# A nanobody against a PIN-family toxin, change by change

The target was a PIN-family toxin from a Pseudomonadota toxin-antitoxin system, possibly a single domain of the full protein. The binding site lay mostly on helices near the two ends of its sequence, with adjoining loops and part of a strand.

Target sequence: MRIVVDTNVFVSAALKDKSLPSIALHLTTQRAVLLKSVATEKQLLEVIARPYLASLIAAATSDWFKQLMAKAELVSITEKIAACRDTTDDKFLELAVNGHADFILTGDADLLVLNPFRGIPIVAPATFVQGASR

Starting nanobody: QVQLQESGGGLVQAGGSLRLSCAASGSNFSDASLGWYRQAPGKEREFVATITSDGYTGYADSVKGRFTISRDNAKNTVYLQMNSLKPEDTAVYYCAVFELGRGGRGPFYYYWGQGTQVTVSS

A model of the two together, with the target as the first chain:
């Protein structure tokens, strides 16, 4: 199982431990290979280092995310994607396609509206945790 | 395949306690993430608590501070200690195993137990 996680899931998890994004992140990273690109890793590390967010994020959480990024599989982006309303989100689609992801975890409506993208499911944290009865 | 059997439900007065158990068979329990869900009559099934293989626990806001999930890998069992019970906690409680899906089941799915009734009287 190979997964892409939107930066905003990490940020939401960091700002409120035991929230739906935090629970979803723990559930998915237990059994899956996390994918990264140069762009997605850079974005995450830059965002959690911003002075405002750094003051709100526990040091243990920041260290956990750095460990997740260190273990993540680096994917080279050879095919570019231009599909999102917000083009800054295209990097997650590029990562998923070039990395052969099994799904994308995001709460972003601009990504969720594209579900499924080339057969790749795009799934919200609440969907994981609340476990839609099937 | 995993089979799950809940036990420990019953009738209890508000403010009381119950401990639910869920025995698992079949799968590799120590690698699994497990959880408790509940369904009151006329409502959708809702998340209560989860525990990952490495011991991370998460709770619904409505039960934080009152309920505790735990696991015993040697007995292939997950527990839900429920304290300070309220009438709103009345539901059928289901044990579940979380799996990342493959092959047309979607990206994930849960295996469910048959449920155990918890009734909290005022």
């Amino acid at each position: 199982m190979r997964i892409v996680v939107d930066t905003n899931v990490f940020v939401s998890a960091a700002l409120k431990d035991k929230s739906l994004p935090s629970i979803a992140l723990h559930l998915t990273t237990q059994r899956a290979v996390l994918l990264k690109s140069v762009a997605t890793e850079k974005q995450l590390l830059e965002v959690i280092a911003r002075p405002y967010l750094a003051s709100l994020i526990a040091a243990a959480t920041s260290d956990w995310f750095k460990q997740l990024m260190a273990k993540a599989e680096l994917v080279s982006i050879t095919e570019k994607i231009a599909a999102c309303r917000d083009t800054t989100d295209d990097k997650f689609l590029e990562l998923a396609v070039n990395g052969h992801a099994d799904f994308i975890l995001t709460g972003d409506a601009d990504l969720l509206v594209l579900n499924p993208f080339r057969g790749i499911p795009i799934v919200a944290p609440a969907t994981f945790v609340q476990g839609a009865s099937r | 395949q995993v089979q799950l059997q809940e036990s420990g439900g019953g009738l209890v007065q508000a403010g009381g306690s119950l401990r639910l158990s869920c025995a698992a068979s079949g799968s590799n329990f120590s690698d699994a993430s497990l959880g408790w869900y509940r369904q009151a009559p006329g409502k959708e099934r809702e998340f209560v608590a989860t525990i990952t293989s490495d011991g991370y626990t998460g709770y619904a806001d409505s039960v934080k501070g009152r309920f505790t999930i735990s696991r015993d890998n040697a007995k292939n069992t997950v527990y839900l200690q429920m304290n300070s019970l309220k009438p709103e906690d009345t539901a059928v409680y289901y044990c579940a195993v979380f799996e990342l899906g493959r092959g047309g089941r979607g990206p994930f799915y849960y295996y469910w137990g048959q449920g155990t009734q918890v009734t909290v009287s005022s």

All structures and binding outcomes here were computed, and none was measured. Each candidate was made from the best design so far, called the template, and compared with it. Changed residues always belong to the nanobody, whose variable loops are CDR1, CDR2 and CDR3. Numbering runs sequentially along each chain.

## The loops around the site

The first candidate changed Asp31 to Tyr, Thr57 to Val, Tyr59 to Pro and Phe108 to Ile, and was predicted to impair binding severely. In the template, Asp31 (CDR1) and Thr57 (CDR2) made backbone hydrogen bonds to target Arg31 and Lys18, respectively, while Phe108 (CDR3) rested against target Phe128. The candidate could not be placed reliably, so its own contacts were unknown.

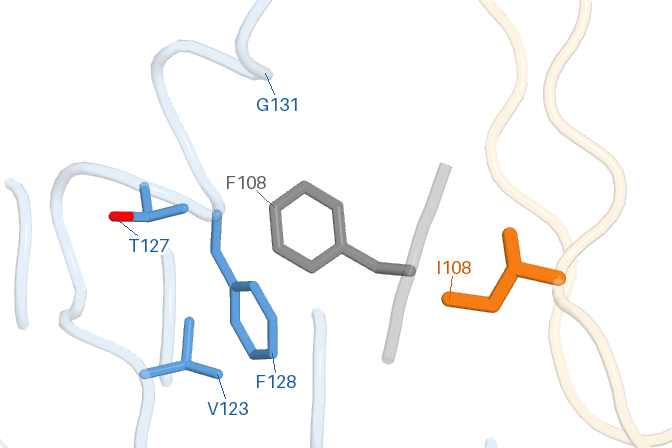
Phe108 to Ile, overlaid on the template's pose near target Thr127 and Phe128, with the old side chain gray, the new one orange and target residues blue. Only one of the repeated predictions is pictured each time, with dashes for its possible hydrogen bonds; the description keeps to bonds found in a majority of the models.

Changing Gly58 to Glu and Phe108 to Arg was also predicted to impair binding greatly. Gly58 had grazed target Ile23, so both changes put charge beside nonpolar side chains. Burying a charge is costly, a plausible explanation, although no dependable pose emerged to support it.

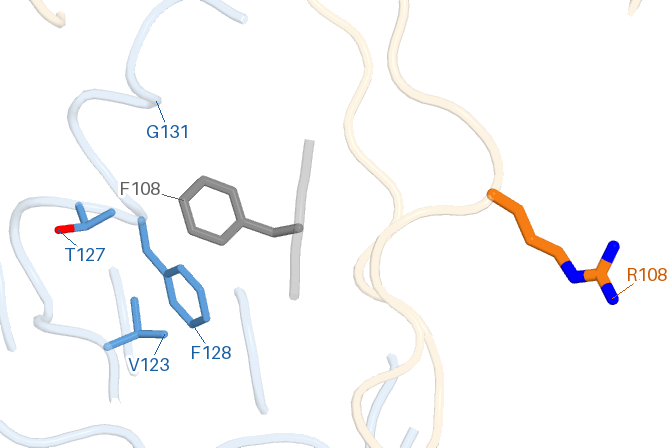
Phe108 to Arg, overlaid on the template's pose near target Val123 and Phe128.

Next came Tyr56 to Trp, Arg102 to Lys, Pro107 to Ile and Tyr110 to Ser, with a large predicted loss of binding. Tyr56 had lain against target Lys18, Ile23 and His26 and hydrogen-bonded to Ser22. In CDR3, Pro107 had contacted target Phe103 and Pro121, and Tyr110 had hydrogen-bonded to the target's Phe128 backbone. The new pose was uncertain, but bulkier Trp and much shorter Ser may each have spoiled the fit.

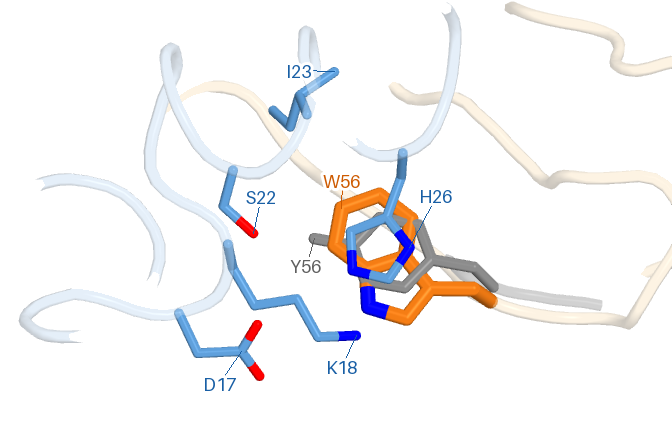
Tyr56 to Trp beside target Lys18, Ser22, Ile23 and His26.

A candidate combining Asp31 to Gln, Ser33 to His, Thr50 to Arg and Tyr110 to Leu was predicted to impair binding sharply. Ser33 and Thr50 had only brushed the target helix around Leu27, where larger side chains may not have fitted. Without a trustworthy pose, crowding could not be distinguished from the loss of Tyr110.

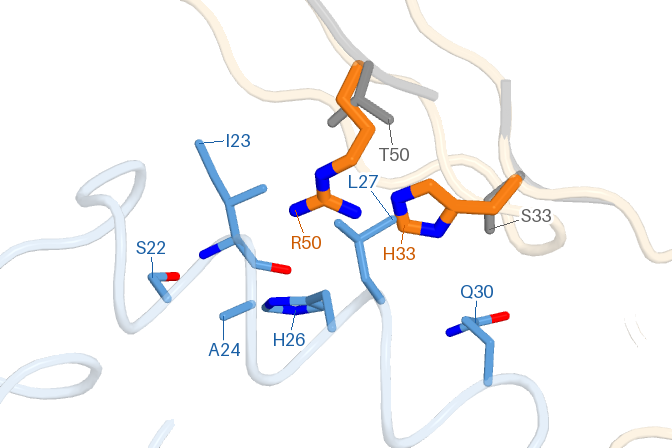
Thr50 to Arg and Ser33 to His, overlaid on the template's pose near target Ile23, Leu27 and Gln30.

Tyr56 to Leu with Phe108 to Tyr was predicted to impair binding. The nanobody adopted a different pose, in which its Leu56 met the target's own Leu56 and its Tyr108 grazed target Arg50. This suggested that one or both original side chains helped hold it at the starting site.

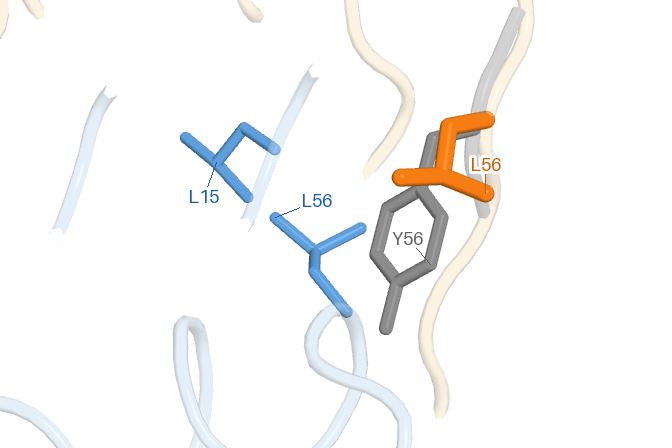
Tyr56 to Leu near target Leu15 and Leu56, with the old binder overlaid on the new pose.

## Around target Lys18 and Ile23

Thr57 to Asp with Gly58 to Ala was predicted to improve binding. Asp57 kept the backbone hydrogen bond to target Lys18 and added a salt bridge to that lysine. Where Gly58 had scarcely reached target Ile23, Ala58 nestled against both Ile23 and Lys18. Charge pairing and an extra methyl group could each have helped, and this candidate became the template.

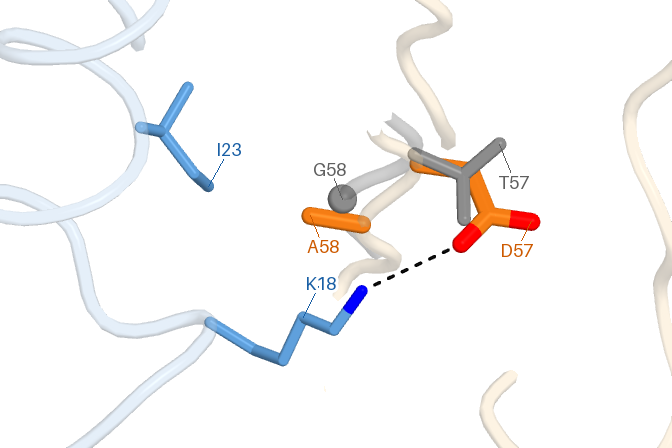
Thr57 to Asp and Gly58 to Ala beside target Lys18 and Ile23.

With Asp57 to Thr, Pro107 to Phe and Tyr110 to Phe, predicted binding fell steeply. Thr lacked the charge for the salt bridge to target Lys18, Phe110 lacked a hydroxyl to offer the target's Phe128 backbone, and losing proline may have loosened CDR3. No reliable pose was available to separate these explanations.

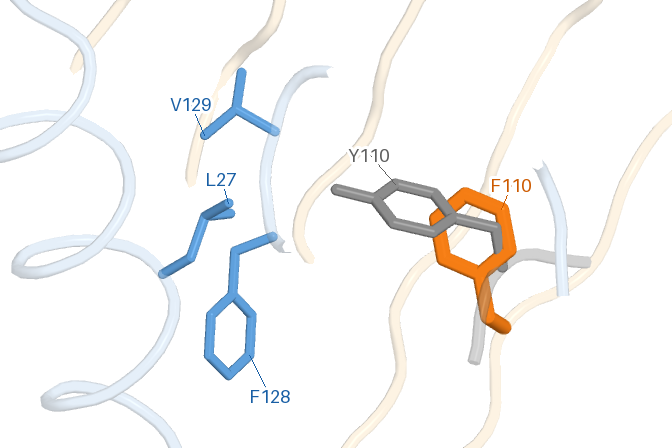
Tyr110 to Phe, overlaid on the template's pose near target Leu27, Phe128 and Val129.

Ala32 to Leu, Asp57 to Arg, Ala58 to Gly and Gly106 to Pro together were predicted to impair binding severely. Arg57 would have faced the like charge of target Lys18, and Gly58 gave up the methyl group beside Ile23. Ala32 and Gly106 had made little or no contact but may have shaped their loops. The candidate's position remained unresolved.

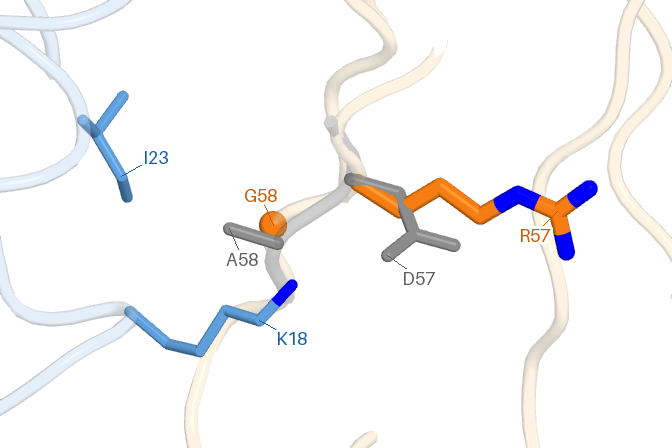
Ala58 to Gly and Asp57 to Arg, overlaid on the template's pose near target Lys18 and Ile23.

## Around target Leu27 and Phe128

The next candidate changed Phe98 to Tyr, Glu99 to Asp, Arg105 to Gly and Tyr110 to Arg, all in CDR3, and was predicted to improve binding. Tyr98 stayed against target Leu27 but no longer met Phe128, while Arg110 preserved the hydrogen bond to the target's Phe128 backbone. Asp99 grazed target Met1, and position 105 still had no lasting contact.

Elsewhere, framework residues Tyr37 and Phe47 gained contacts with target Gln130, and Tyr56 gained a hydrogen bond to the target's Lys18 backbone. Thr52 lost a hydrogen bond to target Gln30, and Leu100 lost contact with target Ala32 and Phe103. The benefit may have come from this broader resettling, and all four changes entered the template.

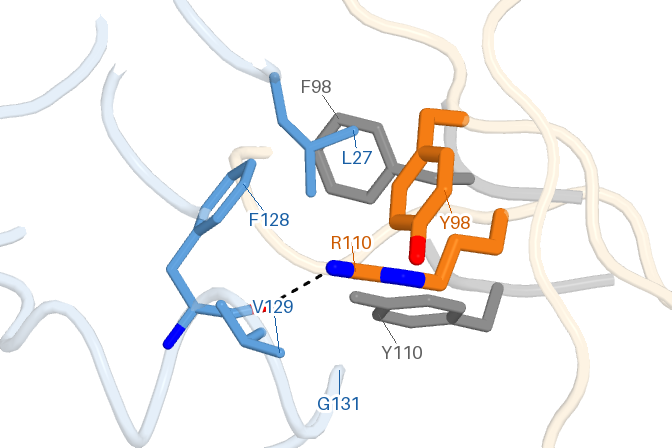
Tyr110 to Arg and Phe98 to Tyr beside target Leu27, Phe128 and Val129.

Ala32 to Tyr, Tyr56 to Trp and Arg110 to Tyr were predicted to impair binding greatly, leaving no dependable pose. Ala32 had no persistent target contact, but a large ring there may have disturbed CDR1. Trp56 again removed the hydroxyl available to target Ser22. Tyr110 had been tolerated earlier, so it seemed unlikely to explain the whole loss.

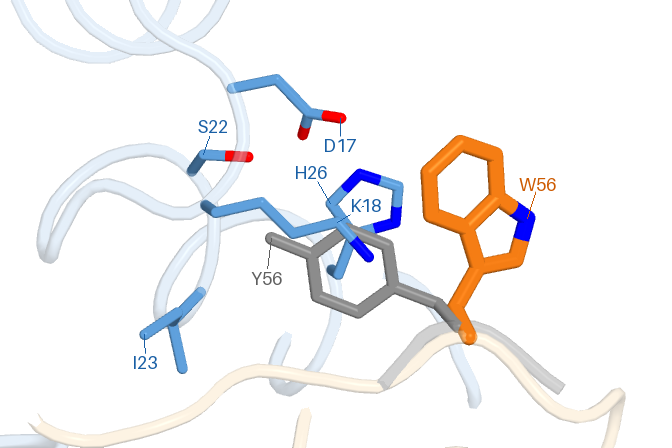
Tyr56 to Trp, overlaid on the template's pose near target Lys18, Ser22 and His26.

Pairing Tyr98 to Phe with Pro107 to Phe was predicted to impair binding. Position 98 remained against target Leu27. Pro107 had fitted among target Phe103, Pro121, Val123 and Phe128, whereas Phe107 reached only the first two, and neighboring Phe108 lost contact with target Val123. Compact, rigid proline may have presented this stretch of loop better.

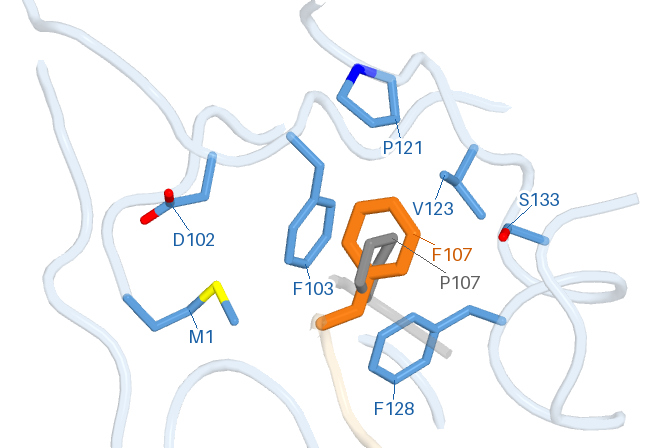
Pro107 to Phe beside target Phe103, Pro121, Val123 and Phe128.

Tyr98 to Phe with Arg110 to Tyr was likewise predicted to impair binding. Phe98 touched target Phe128 as well as Leu27, and Tyr110 kept the hydrogen bond to the target backbone, so the contacts did not explain the decline. The comparison did suggest that Tyr98, Arg110 or both contributed to the earlier gain.

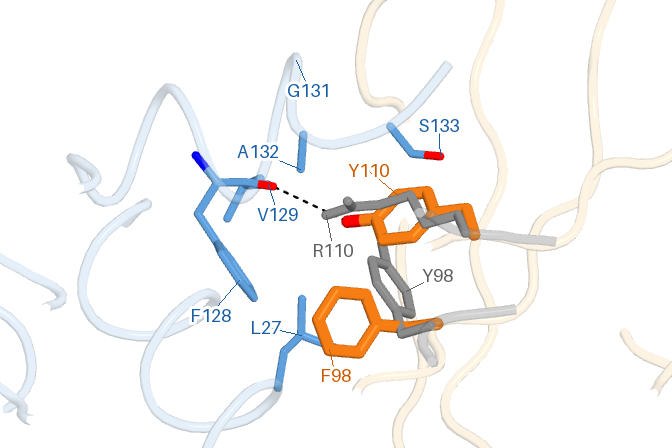
Arg110 to Tyr and Tyr98 to Phe beside target Leu27, Phe128 and Gly131.

## Around target Gln30, Arg31 and Met1

Changing Thr52 to Ala, Ser53 to Ala and Gly101 to Leu brought a large predicted loss of binding. In CDR2, Thr52 had rested against target His26 and Gln30, and Ser53 had hydrogen-bonded to that glutamine. Both alanines merely brushed it. Leu101 and Asp31 settled against target Arg31, while Pro107 lost contact with target Phe103. The added packing apparently could not make up for what was lost.

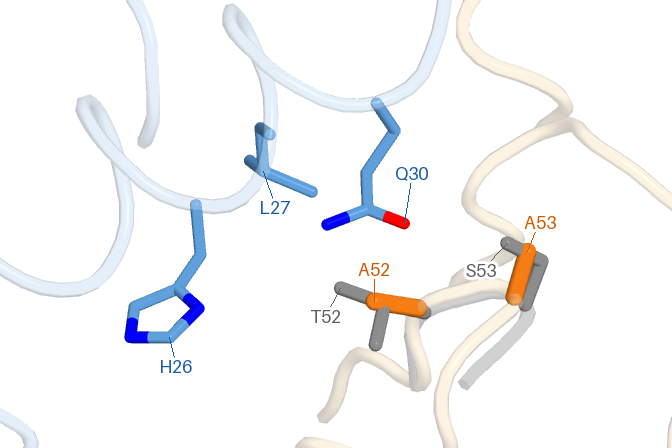
Thr52 to Ala and Ser53 to Ala beside target His26, Leu27 and Gln30.

Leu100 to Phe, Gly101 to Ser and Gly103 to Asp, all in CDR3, were predicted to improve binding. Leu100 had contacted target Met1, Thr28 and Phe128, and Phe100 exchanged the threonine for the more hydrophobic Leu27. Asp31 also gained packing against target Arg31. An aromatic ring plausibly suited this nonpolar patch, though Ser101 and Asp103, which made no lasting contacts, may have helped by restricting the loop. All three changes passed into the template.

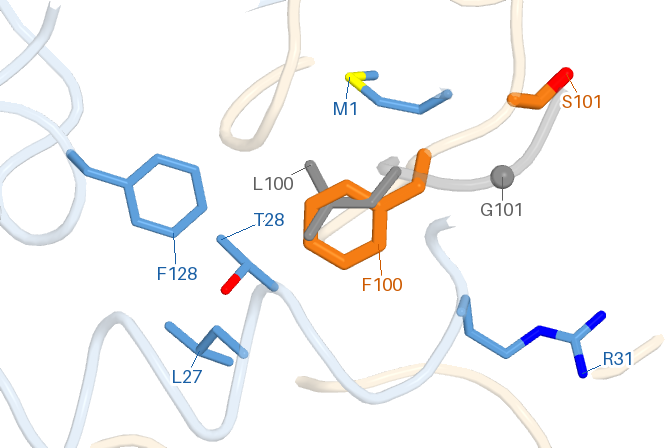
Leu100 to Phe and Gly101 to Ser near target Met1, Leu27, Arg31 and Phe128.

A candidate with Tyr56 to Arg, Tyr98 to Arg, Phe100 to Trp and Phe108 to Tyr was predicted to impair binding severely. It put charges where rings had met target Ile23 and Leu27, enlarged the ring beside Met1 and added a hydroxyl to the ring beside Thr127 and Gly131. Any of these could have disrupted packing, but the complex could not be modelled with confidence.

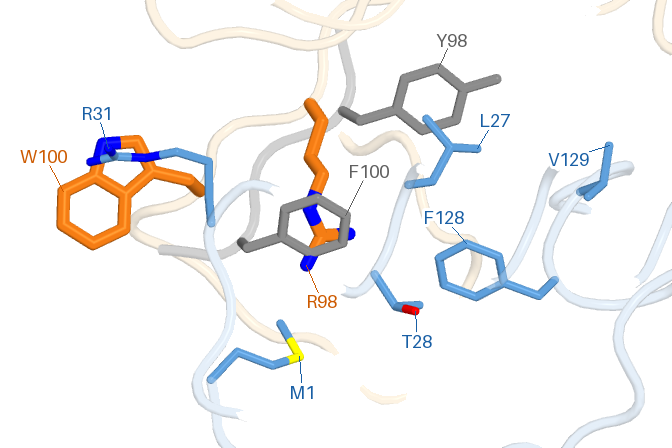
Phe100 to Trp and Tyr98 to Arg, overlaid on the template's pose near target Met1, Leu27 and Phe128.

After Asp54 to Glu, Asp57 to Asn, Phe100 to Ile and Tyr109 to Phe, predicted binding dropped sharply and the pose became uncertain. Glu54 lengthened a side chain that had hydrogen-bonded to target Gln30, neutral Asn57 could not form the salt bridge to target Lys18, and Ile100 lacked the aromatic face. Tyr109 had no persistent contact. Even modest chemical differences, taken together, seemed enough to upset the fit.

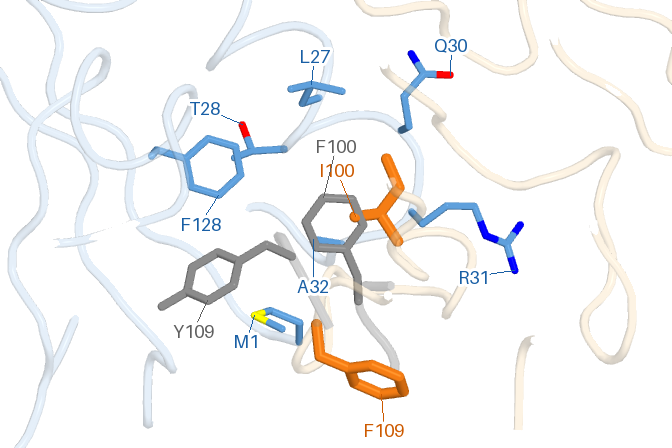
Phe100 to Ile and Tyr109 to Phe, overlaid on the template's pose with target Met1, Leu27 and Phe128.

Ser33 to Tyr, Thr52 to Ala and Asp99 to Glu were predicted to impair binding greatly. Tyr33 reached much farther than serine, contacting target Leu27, Gln30 and Arg31 and hydrogen-bonding to the target backbone, and Asp54 and Tyr98 also gained contacts. However, Ala52 only skimmed the helix, and Glu99 no longer grazed target Met1. Asp31 lost its packing against target Arg31, Phe47 its hydrogen bond to target Gln130, and Phe100 its contact with target Leu27. The new interactions may have displaced more valuable ones.

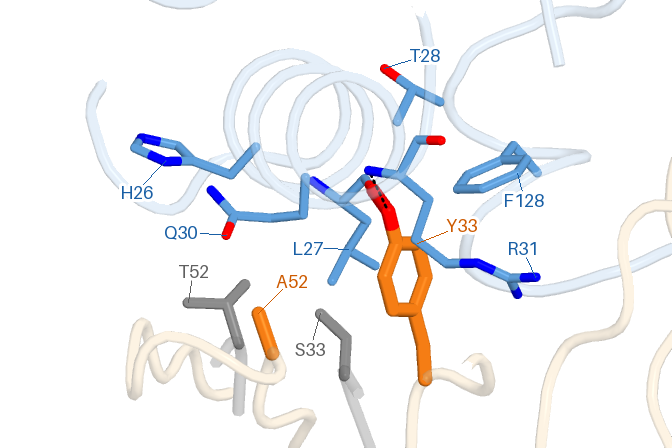
Ser33 to Tyr and Thr52 to Ala beside target His26, Leu27, Gln30 and Arg31.

## The whole interface

The best design carried Thr57 to Asp, Gly58 to Ala, Phe98 to Tyr, Glu99 to Asp, Leu100 to Phe, Gly101 to Ser, Gly103 to Asp, Arg105 to Gly and Tyr110 to Arg. It was predicted to bind far better than the starting nanobody, through a confidently modelled interface.

Final nanobody: QVQLQESGGGLVQAGGSLRLSCAASGSNFSDASLGWYRQAPGKEREFVATITSDGYDAYADSVKGRFTISRDNAKNTVYLQMNSLKPEDTAVYYCAVYDFSRDGGGPFYRYWGQGTQVTVSS

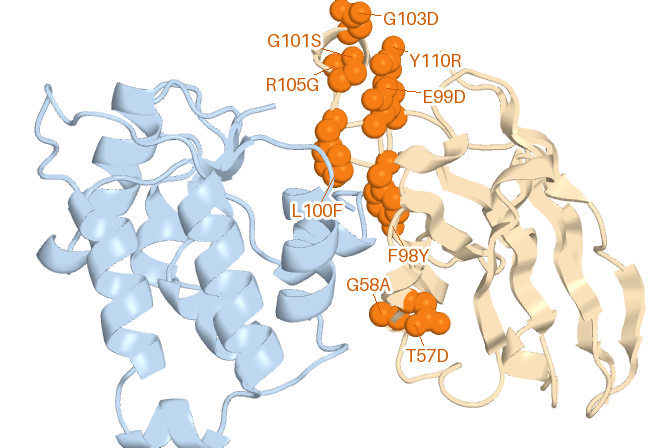
The final complex, with the target pale blue, the nanobody pale orange and side chains that differ from the start as orange spheres.

In CDR2, the predictions favored an acidic Asp57 opposite target Lys18, a small nonpolar Ala58 against Ile23, and Tyr56 with both its ring and its hydroxyl. They also favored keeping short polar side chains at Thr52, Ser53 and Asp54 around target Gln30.

In CDR3, they favored aromatic Tyr98 and Phe100 on the target patch of Met1, Leu27 and Phe128, compact Pro107 against target Phe103, and Phe108 against target Thr127 and Gly131. Arg110 was favored together with Tyr98, although its hydrogen bond was not among the final contacts. Framework residues Tyr37, Glu44 and Phe47 also met the target but were never varied.

The predictions disfavored candidates that removed the negative charge at position 57, replaced the rings at 56, 98 or 108 with Arg, trimmed the side chains around target Gln30, or added bulk at 32, 33 or 50. Because every candidate combined changes, each of these preferences remained an inference about its position.